# Designing a minibinder against lambda head decoration protein D

The target is a Burkholderiaceae protein annotated as bacteriophage lambda head decoration protein D, or possibly one domain of it. Its binding site consists mostly of loops, beside a short strand with an exposed edge.

Target sequence: MAFQTTVRADMAFGVPGELFTDGPVRAAPWTLVSSKPNVIGHAYTLAGDGVAQVGGTGQFVGILVHPKHYASYGAAAGTLTPTMELPNQSIGELLTMGEIVVSLPAATDVGYAVIYDTSTGALSTIEEDSEVPSGSVEVPNALVSRYLSTGAGLAVITLTN

Starting binder, 78 residues: SSYAEYNYARYLLYTLEYFYELNPNIEEVKVIKEKDEVTFEGKNGKLTMTREQLRMLLEFDEVPEYMKEIIREALKDQ

Modelled complex:
Amino acid sequence: MAFQTTVRADMAFGVPGELFTDGPVRAAPWTLVSSKPNVIGHAYTLAGDGVAQVGGTGQFVGILVHPKHYASYGAAAGTLTPTMELPNQSIGELLTMGEIVVSLPAATDVGYAVIYDTSTGALSTIEEDSEVPSGSVEVPNALVSRYLSTGAGLAVITLTN
Amino acid sequence: SSYAEYNYARYLLYTLEYFYELNPNIEEVKVIKEKDEVTFEGKNGKLTMTREQLRMLLEFDEVPEYMKEIIREALKDQ
């Protein structure tokens, strides 16, 4: 066992939007009402009392969680993912604190800041202290905490809101 | 690699299974067929997959037969 303790325990990630269950978690139910598709694994902002919209520039209220069936191990970088959307007026669990598996469109690294597209809520990353591109907003108190590929693909982000 | 392909196929299967958990009445799911993509549209969500992803699922032994029938029908051009 002591020999095995030097192996990273985080070699398996999961599917996009899946909670990476290592630590405290806060997710709350929100009614989803958006002009764009309510895509799982995207970012959401406040749209009303108990109502969230995908993307936007208002108060961040979480990342839409994929209901967990099982963590998948070792998904390949650059692998195309299906698009899963929920209808307006459905209830989605929006994560504000915890660790979540996300699919990122480009190479990243541990410690990078997390940003979202204000139109779609789609996630990407930038180096810490880099200028946020036009059309994106920083996800507050978020960073890439695990990343095992060399390009586009899965990562784990940590939210501490 | 075969391990990466296996995990990818499981991911595809879990996503399709989740869609049908949300939309359990198979007869109410509309299947919209396009050149490179198929969209499963139900009352409780939409799932868009490429035809290549669906063909990968047909070769995956863990996909139950009833689900393979759904996939075969989705891949028919008629």

All structures and binding outcomes here are computed predictions, not measurements.

At the start, binder strand 3 pairs with the target strand through backbone hydrogen bonds, Lys46 to target Glu85 and Thr48 to target Thr83. Binder Leu12, Thr15 and Met49 gather around target Pro82, while Tyr18, Phe19 and Leu47 meet target Met84. Helix 1 also lies along the neighboring target loops.

Each design is made from, and compared with, the best one so far, called the reference. Residues belong to the binder unless marked as the target's.

## Helix 1 and the paired strand

The first design models p.Tyr11Ile/p.Asn44Ser/p.Gln53Gly, which appears to impair binding. In the reference, Tyr11 rests against target Val15, Pro16, Thr81 and Pro82, and Gln53 hydrogen-bonds to the backbone of target Leu80. Losing the ring or the amide could matter, but the variant cannot be placed reliably.

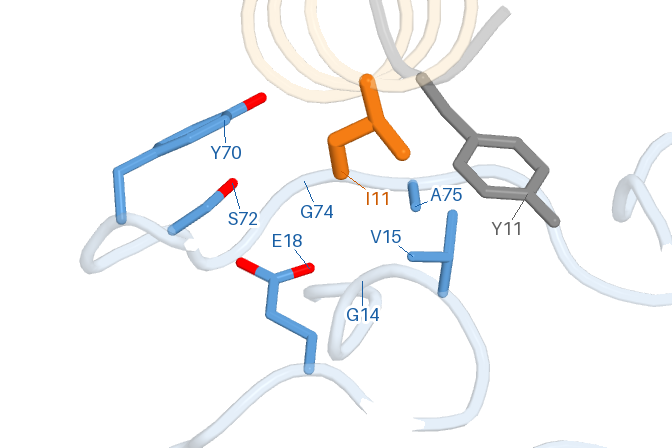
Position 11 in p.Tyr11Ile is shown near target Val15 and Tyr70, with the old side chain gray, the new one orange and target residues blue. Only one of the repeated predictions is pictured each time, with dashes for its possible hydrogen bonds; the text goes by what most predictions agree on, which may be fewer bonds.

The predicted grip of p.Tyr8Ser/p.Tyr11Ser/p.Thr48Gln neither tightens nor loosens, and the reference stays. Tyr8 normally touches target Thr79 and bonds to the backbone of target Leu80. Glutamine could preserve the backbone pairing at 48, but the new pose is uncertain, and the tolerance for losing both rings is unexplained.

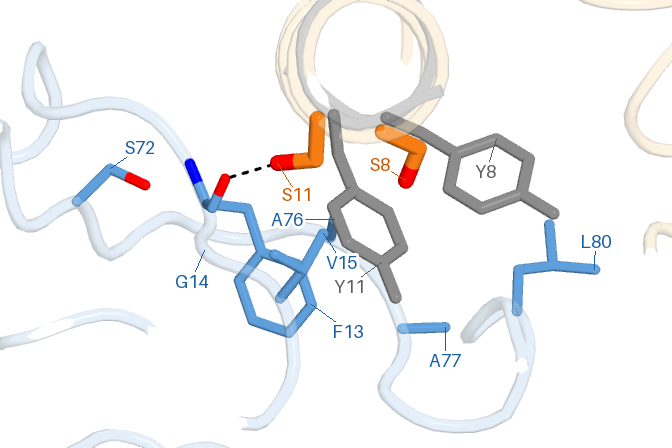
The edits p.Tyr8Ser/p.Tyr11Ser appear with target Val15, Ala76 and Leu80.

Relative to the reference, p.Tyr8Phe/p.Glu21Ser/p.Leu47Lys is predicted to bind worse. Glu21 has no steady contact to lose. Likelier causes are removal of the Tyr8 hydroxyl and a new charge beside target Met84, though no dependable pose confirms either.

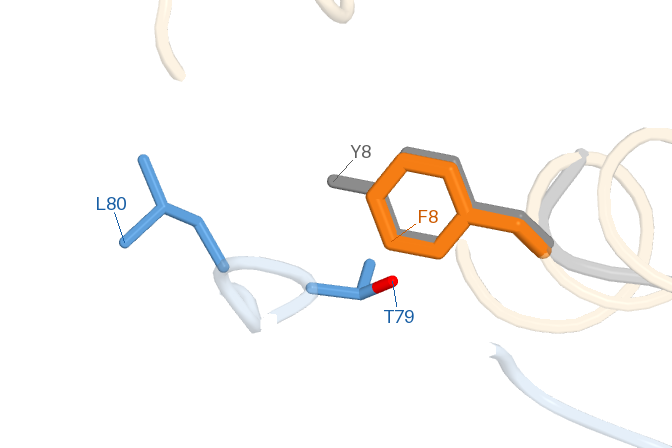
The p.Tyr8Phe edit is overlaid on the reference pose, beside target Thr79 and Leu80.

For p.Tyr14Phe/p.Glu21Thr/p.Lys46Met, the computed verdict is a loss. Tyr14 lies against target Tyr70, and Lys46 against target Glu85. Methionine gives up a positive charge near that acid, a plausible cost, although the edits are not separated and their contacts are unresolved.

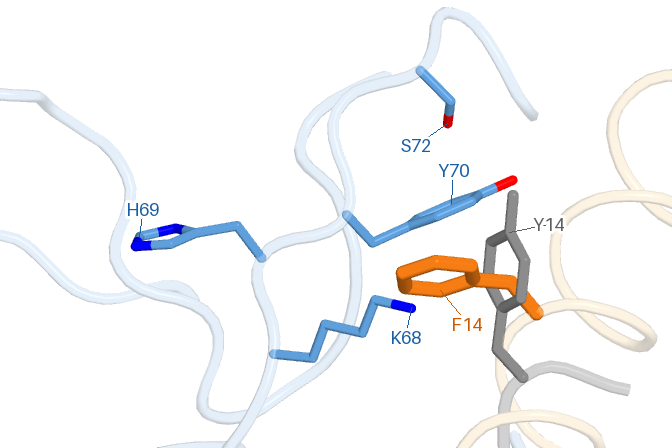
The p.Tyr14Phe edit is shown with target Lys68, His69 and Tyr70.

With p.Lys46Ile alone, predicted binding comes out weaker than for the reference. Isoleucine can make the same backbone bond, so the side chain seems to matter here, perhaps through attraction to target Glu85. The variant's placement is too uncertain to check this.

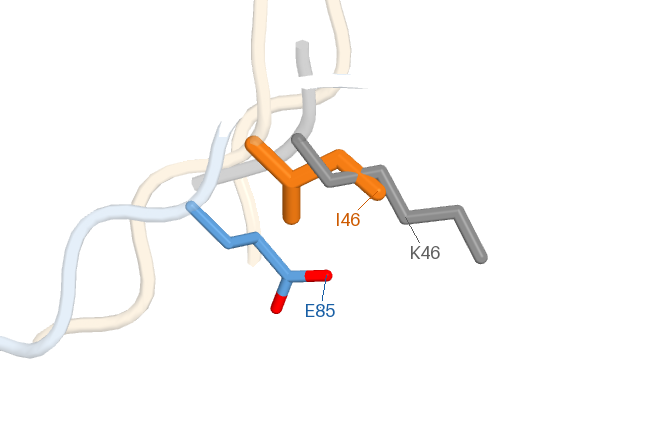
The p.Lys46Ile edit sits beside target Glu85.

## The loop before strand 3 and the face of helix 1

Modeling p.Ala9Leu/p.Gly45Ala/p.Val63Ala appears to leave binding unaffected. No clear pose emerges, but the result suits peripheral positions: Ala9 and Val63 lack steady target contacts, and Gly45 only grazes target Glu85 and Pro87.

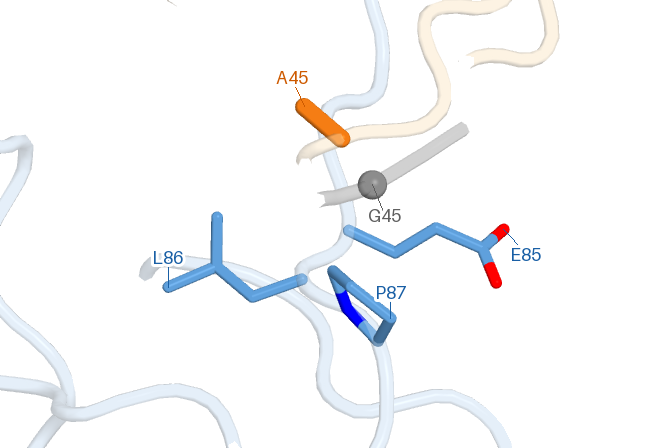
The p.Gly45Ala edit appears with target Glu85, Leu86 and Pro87.

The modeled grip of p.Phe19Trp loosens. Phe19 sits against target Met84, which also accommodates Tyr18 and Leu47. The larger indole may crowd that cluster, though its position is not established.

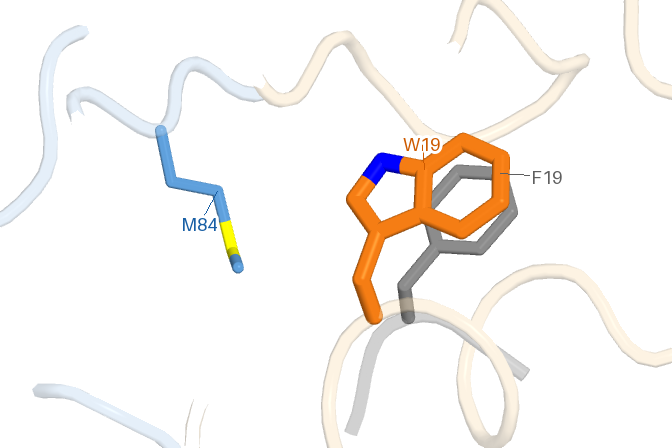
The p.Phe19Trp edit is drawn beside target Met84.

Against the reference, p.Tyr8Leu/p.Thr15Arg/p.Tyr18Trp is expected to bind worse. Thr15 contacts target Pro82, and Tyr18 fits against target His66, Pro67 and Met84. Enlarging both could disrupt the fit, while Leu8 cannot offer tyrosine's hydrogen bond. Without a trustworthy pose, all remain candidates.

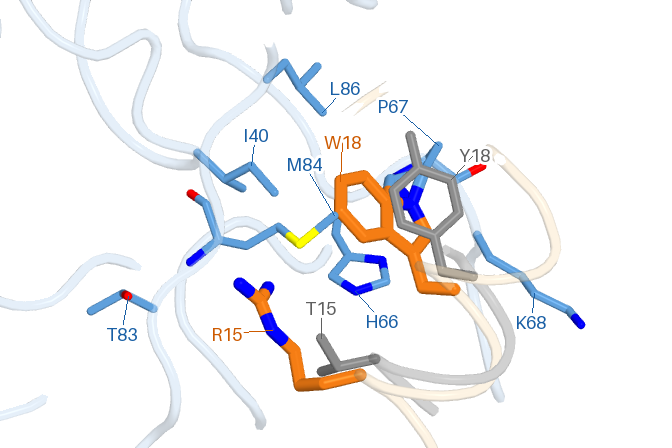
The edits p.Thr15Arg/p.Tyr18Trp appear with target His66, Pro67 and Met84.

For p.Gly45Ala alone, the computed verdict is neutral. Adding a methyl group near target Glu85 and Pro87 seems tolerated, although its contacts are undetermined. The starting design remains the reference.

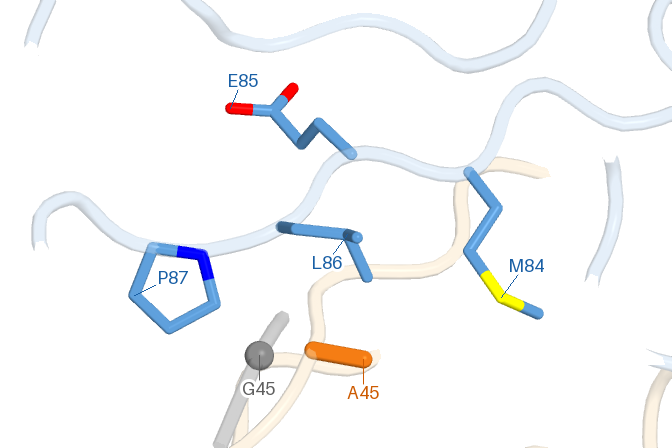
The p.Gly45Ala edit is shown alongside target Met84 through Pro87.

With p.Tyr11Ile/p.Gly45Ala/p.Lys46Ile, predicted binding comes out stronger, and this design becomes the reference. The binder shifts. Ile11 only brushes target Gly14, Val15 and Ala76, Ala45 now meets target Met84, and Ile46 keeps the backbone bond and packing with target Glu85. Ala4 gains packing and a backbone bond with target Ala77, and Asn7 bonds to the backbone of target Ala75. In exchange, Tyr8 leaves target Thr79, and Phe19 eases away from target Met84.

On the starting design, Ile46 alone is unfavorable, Ala45 is neutral, and Ile11 belongs to a losing combination. The benefit therefore seems to depend on context. Perhaps the smaller residue at 11 lets helix 1 settle against the target loop while Ala45 supports the shifted pose.

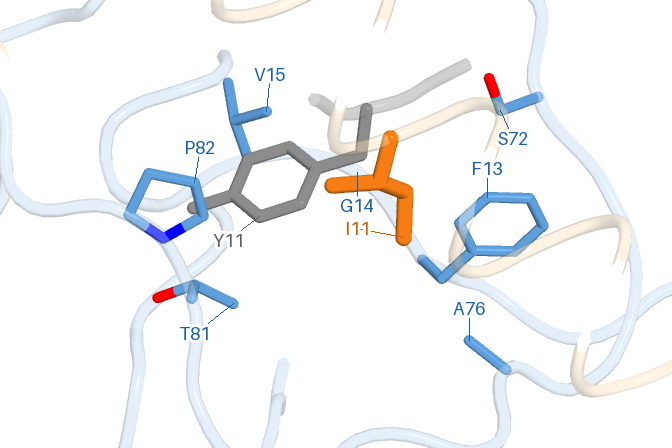
The p.Tyr11Ile edit appears with target Gly14, Val15, Ala76 and Pro82.

## Strand 3 and the amino-terminal helix

The next design models p.Leu47Phe, which appears to impair binding severely. Leu47 nestles against target Met84, whereas the variant finds no convincing pose. Phenylalanine is also hydrophobic, so size and shape probably matter at this position.

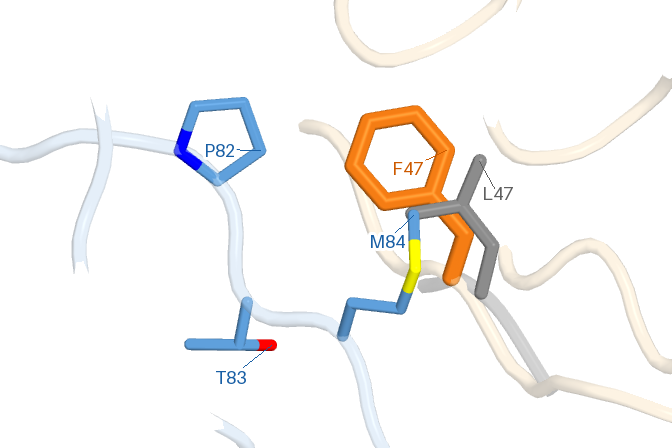
The p.Leu47Phe edit is shown with target Pro82, Thr83 and Met84.

The predicted grip of p.Asn7Arg/p.Tyr8Phe/p.Tyr14Phe loosens. In the reference, Asn7 bonds to the target backbone at Tyr73 and Ala75, Tyr8 bonds to target Leu80, and Tyr14 lies against target Tyr70. The new geometry is uncertain, but a long arginine at 7 and a missing hydroxyl at 8 could undo those bonds.

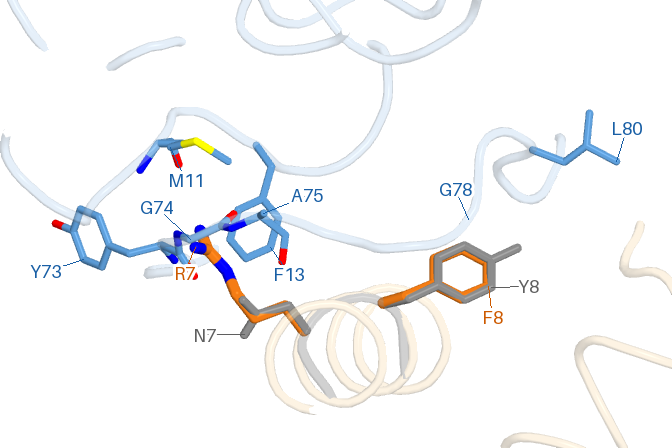
The edits p.Asn7Arg/p.Tyr8Phe are overlaid on the reference pose, near target Tyr73, Ala75 and Leu80.

Relative to the reference, p.Ser2Asn/p.Leu22Val/p.Asn44Arg is predicted to bind better, and all three edits carry forward. Positions 2 and 22 have no steady target contact before or after, and Arg44, like Asn44, only skims target Leu86 and Pro87. Elsewhere, Gln53 regains its bond to the backbone of target Leu80. The edited residues' own contacts do not explain the gain.

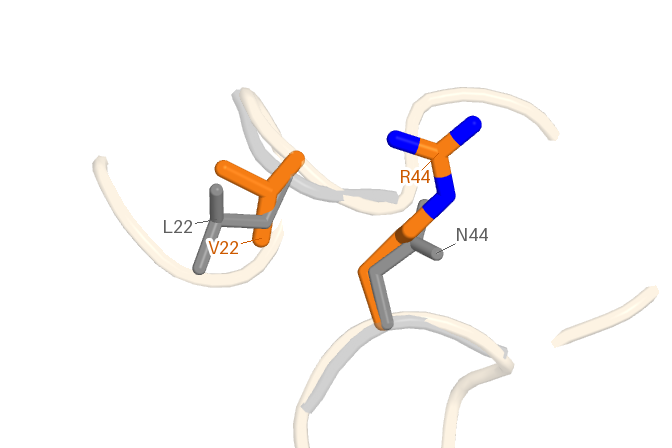
The edits p.Leu22Val/p.Asn44Arg have no target residue close enough to draw.

For p.Tyr8His, the computed verdict is a loss. Histidine still bonds to the backbone of target Leu80, but now leans on that residue, whereas tyrosine leans on target Ala77. The bond alone seems insufficient, and tyrosine's longer reach may suit this loop better.

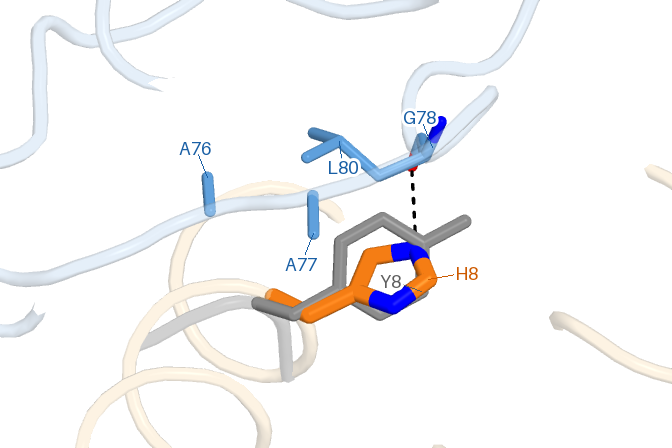
The p.Tyr8His edit appears with target Ala76, Ala77, Gly78 and Leu80.

With p.Glu5Asp/p.Ile11Val/p.Phe19Asp, predicted binding comes out far weaker. Glu5 has no steady target contact and the other two touch only lightly, so lost contacts hardly account for the drop. Asp19 may put a charge near hydrophobic target Met84 or destabilize the binder itself, but no reliable pose tests either idea.

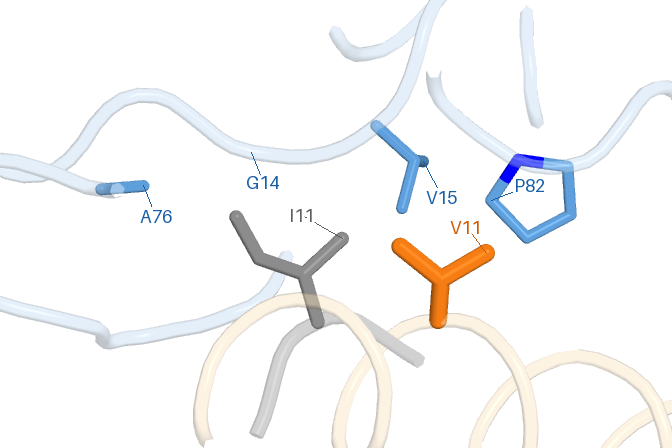
The p.Ile11Val edit is overlaid on the reference pose, near target Val15, Ala76 and Pro82.

## Strand 3 with helices 1 and 2

Modeling p.Ile46Val points to sharply impaired binding. Ile46 both pairs with and rests against target Glu85. Valine is only one carbon smaller and also suits strands, so reduced packing is at best a partial explanation, and the variant's contacts are unresolved.

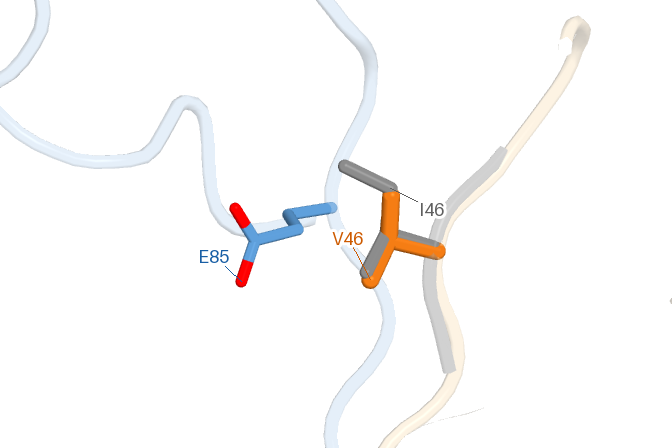
The p.Ile46Val edit is drawn beside target Glu85.

The modeled grip of p.Leu47His loosens greatly. A polar ring replaces the aliphatic contact with target Met84, and the binder has no well-defined placement. Together with the phenylalanine result and the earlier combination containing lysine, this suggests a need for both leucine's shape and its nonpolar character.

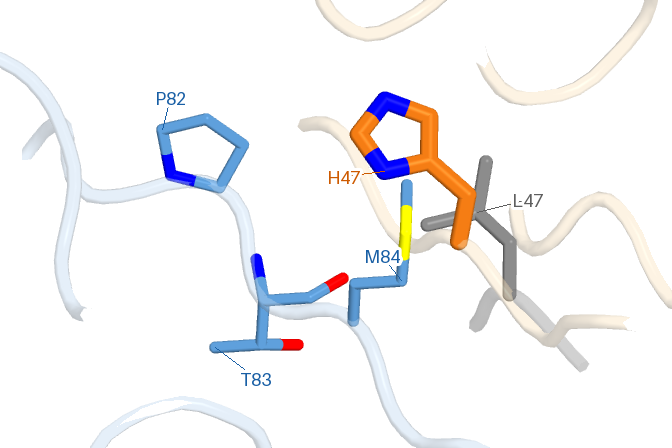
The p.Leu47His edit appears with target Pro82, Thr83 and Met84.

Compared with the reference, p.Tyr8Met/p.Arg10Val/p.Ala45Lys is expected to bind far worse. Methionine lacks the hydroxyl that reaches target Leu80, valine shortens a side chain that brushes target Ser72 and Tyr73, and lysine adds bulk and charge where Ala45 meets target Met84. Any of these could contribute, and the new pose is in doubt.

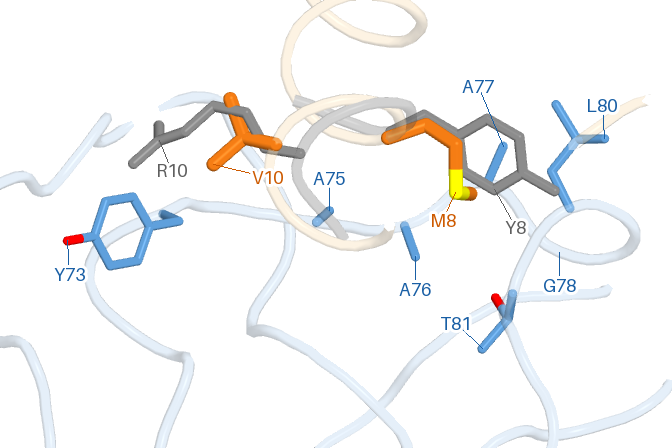
The edits p.Tyr8Met/p.Arg10Val are shown with target Tyr73, Ala77 and Leu80.

For p.Met56Lys, the computed verdict is a gain, and the edit is kept. Neither side chain at this helix 2 position steadily contacts the target, though Glu5 now settles against target Ala77. The effect is presumably indirect, perhaps because lysine better suits the binder's surface.

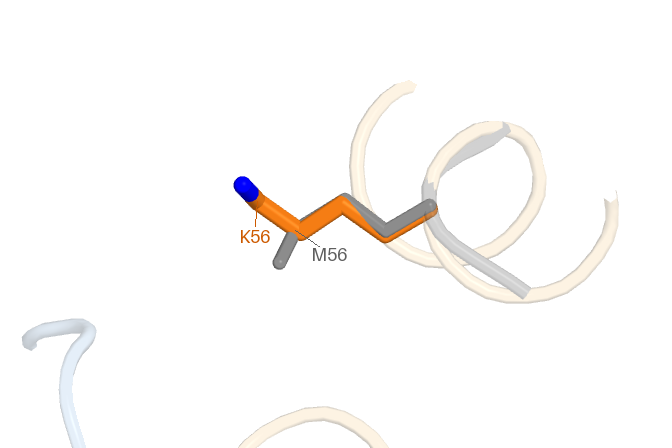
The p.Met56Lys edit has no target residue near enough to draw.

## The whole interface

The best design carries p.Ser2Asn/p.Tyr11Ile/p.Leu22Val/p.Asn44Arg/p.Gly45Ala/p.Lys46Ile/p.Met56Lys. It is predicted to bind far better than the start, with a confidently modeled interface.

Final sequence: SNYAEYNYARILLYTLEYFYEVNPNIEEVKVIKEKDEVTFEGKRAILTMTREQLRKLLEFDEVPEYMKEIIREALKDQ

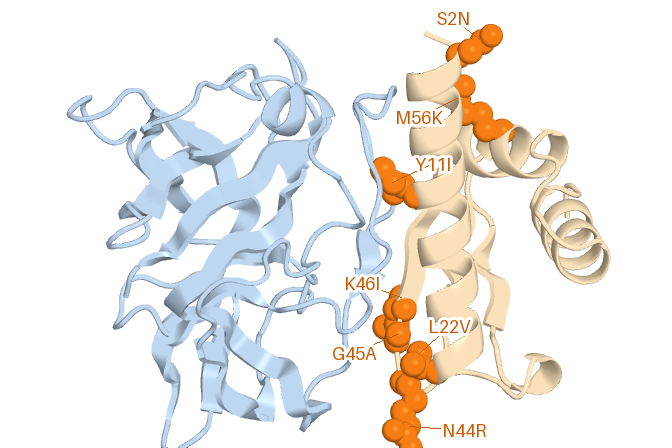
The final complex shows the target in pale blue and the binder in pale orange, with side chains that differ from the start as orange spheres.

The predictions favor a binder strand that pairs with target Thr83 and Glu85 through positions 48 and 46, flanked by closely fitted, mostly nonpolar side chains. Leu12, Thr15 and Met49 cover target Pro82, while Tyr18, Ala45 and Leu47 surround target Met84. Leucine is preferred at 47. Isoleucine at 46 does much better than valine, but succeeds only in designs that also carry Ile11 and Ala45.

Along the target loop, the models favor hydrogen bonds to the backbone, supplied by the main chain of Ala4, the amides of Asn7 and Gln53, and the hydroxyl of Tyr8. Tyr14 adds an aromatic contact with target Tyr70, Arg10 bonds to target Ser72, and Glu21 forms a salt bridge with target Lys68, though none of these three is tested alone.

The predictions argue against rings at 47, tryptophan at 19, valine at 46 and histidine at 8. Charges near target Met84, at binder positions 19, 45 or 47, also look unfavorable, although that evidence comes only from combined edits.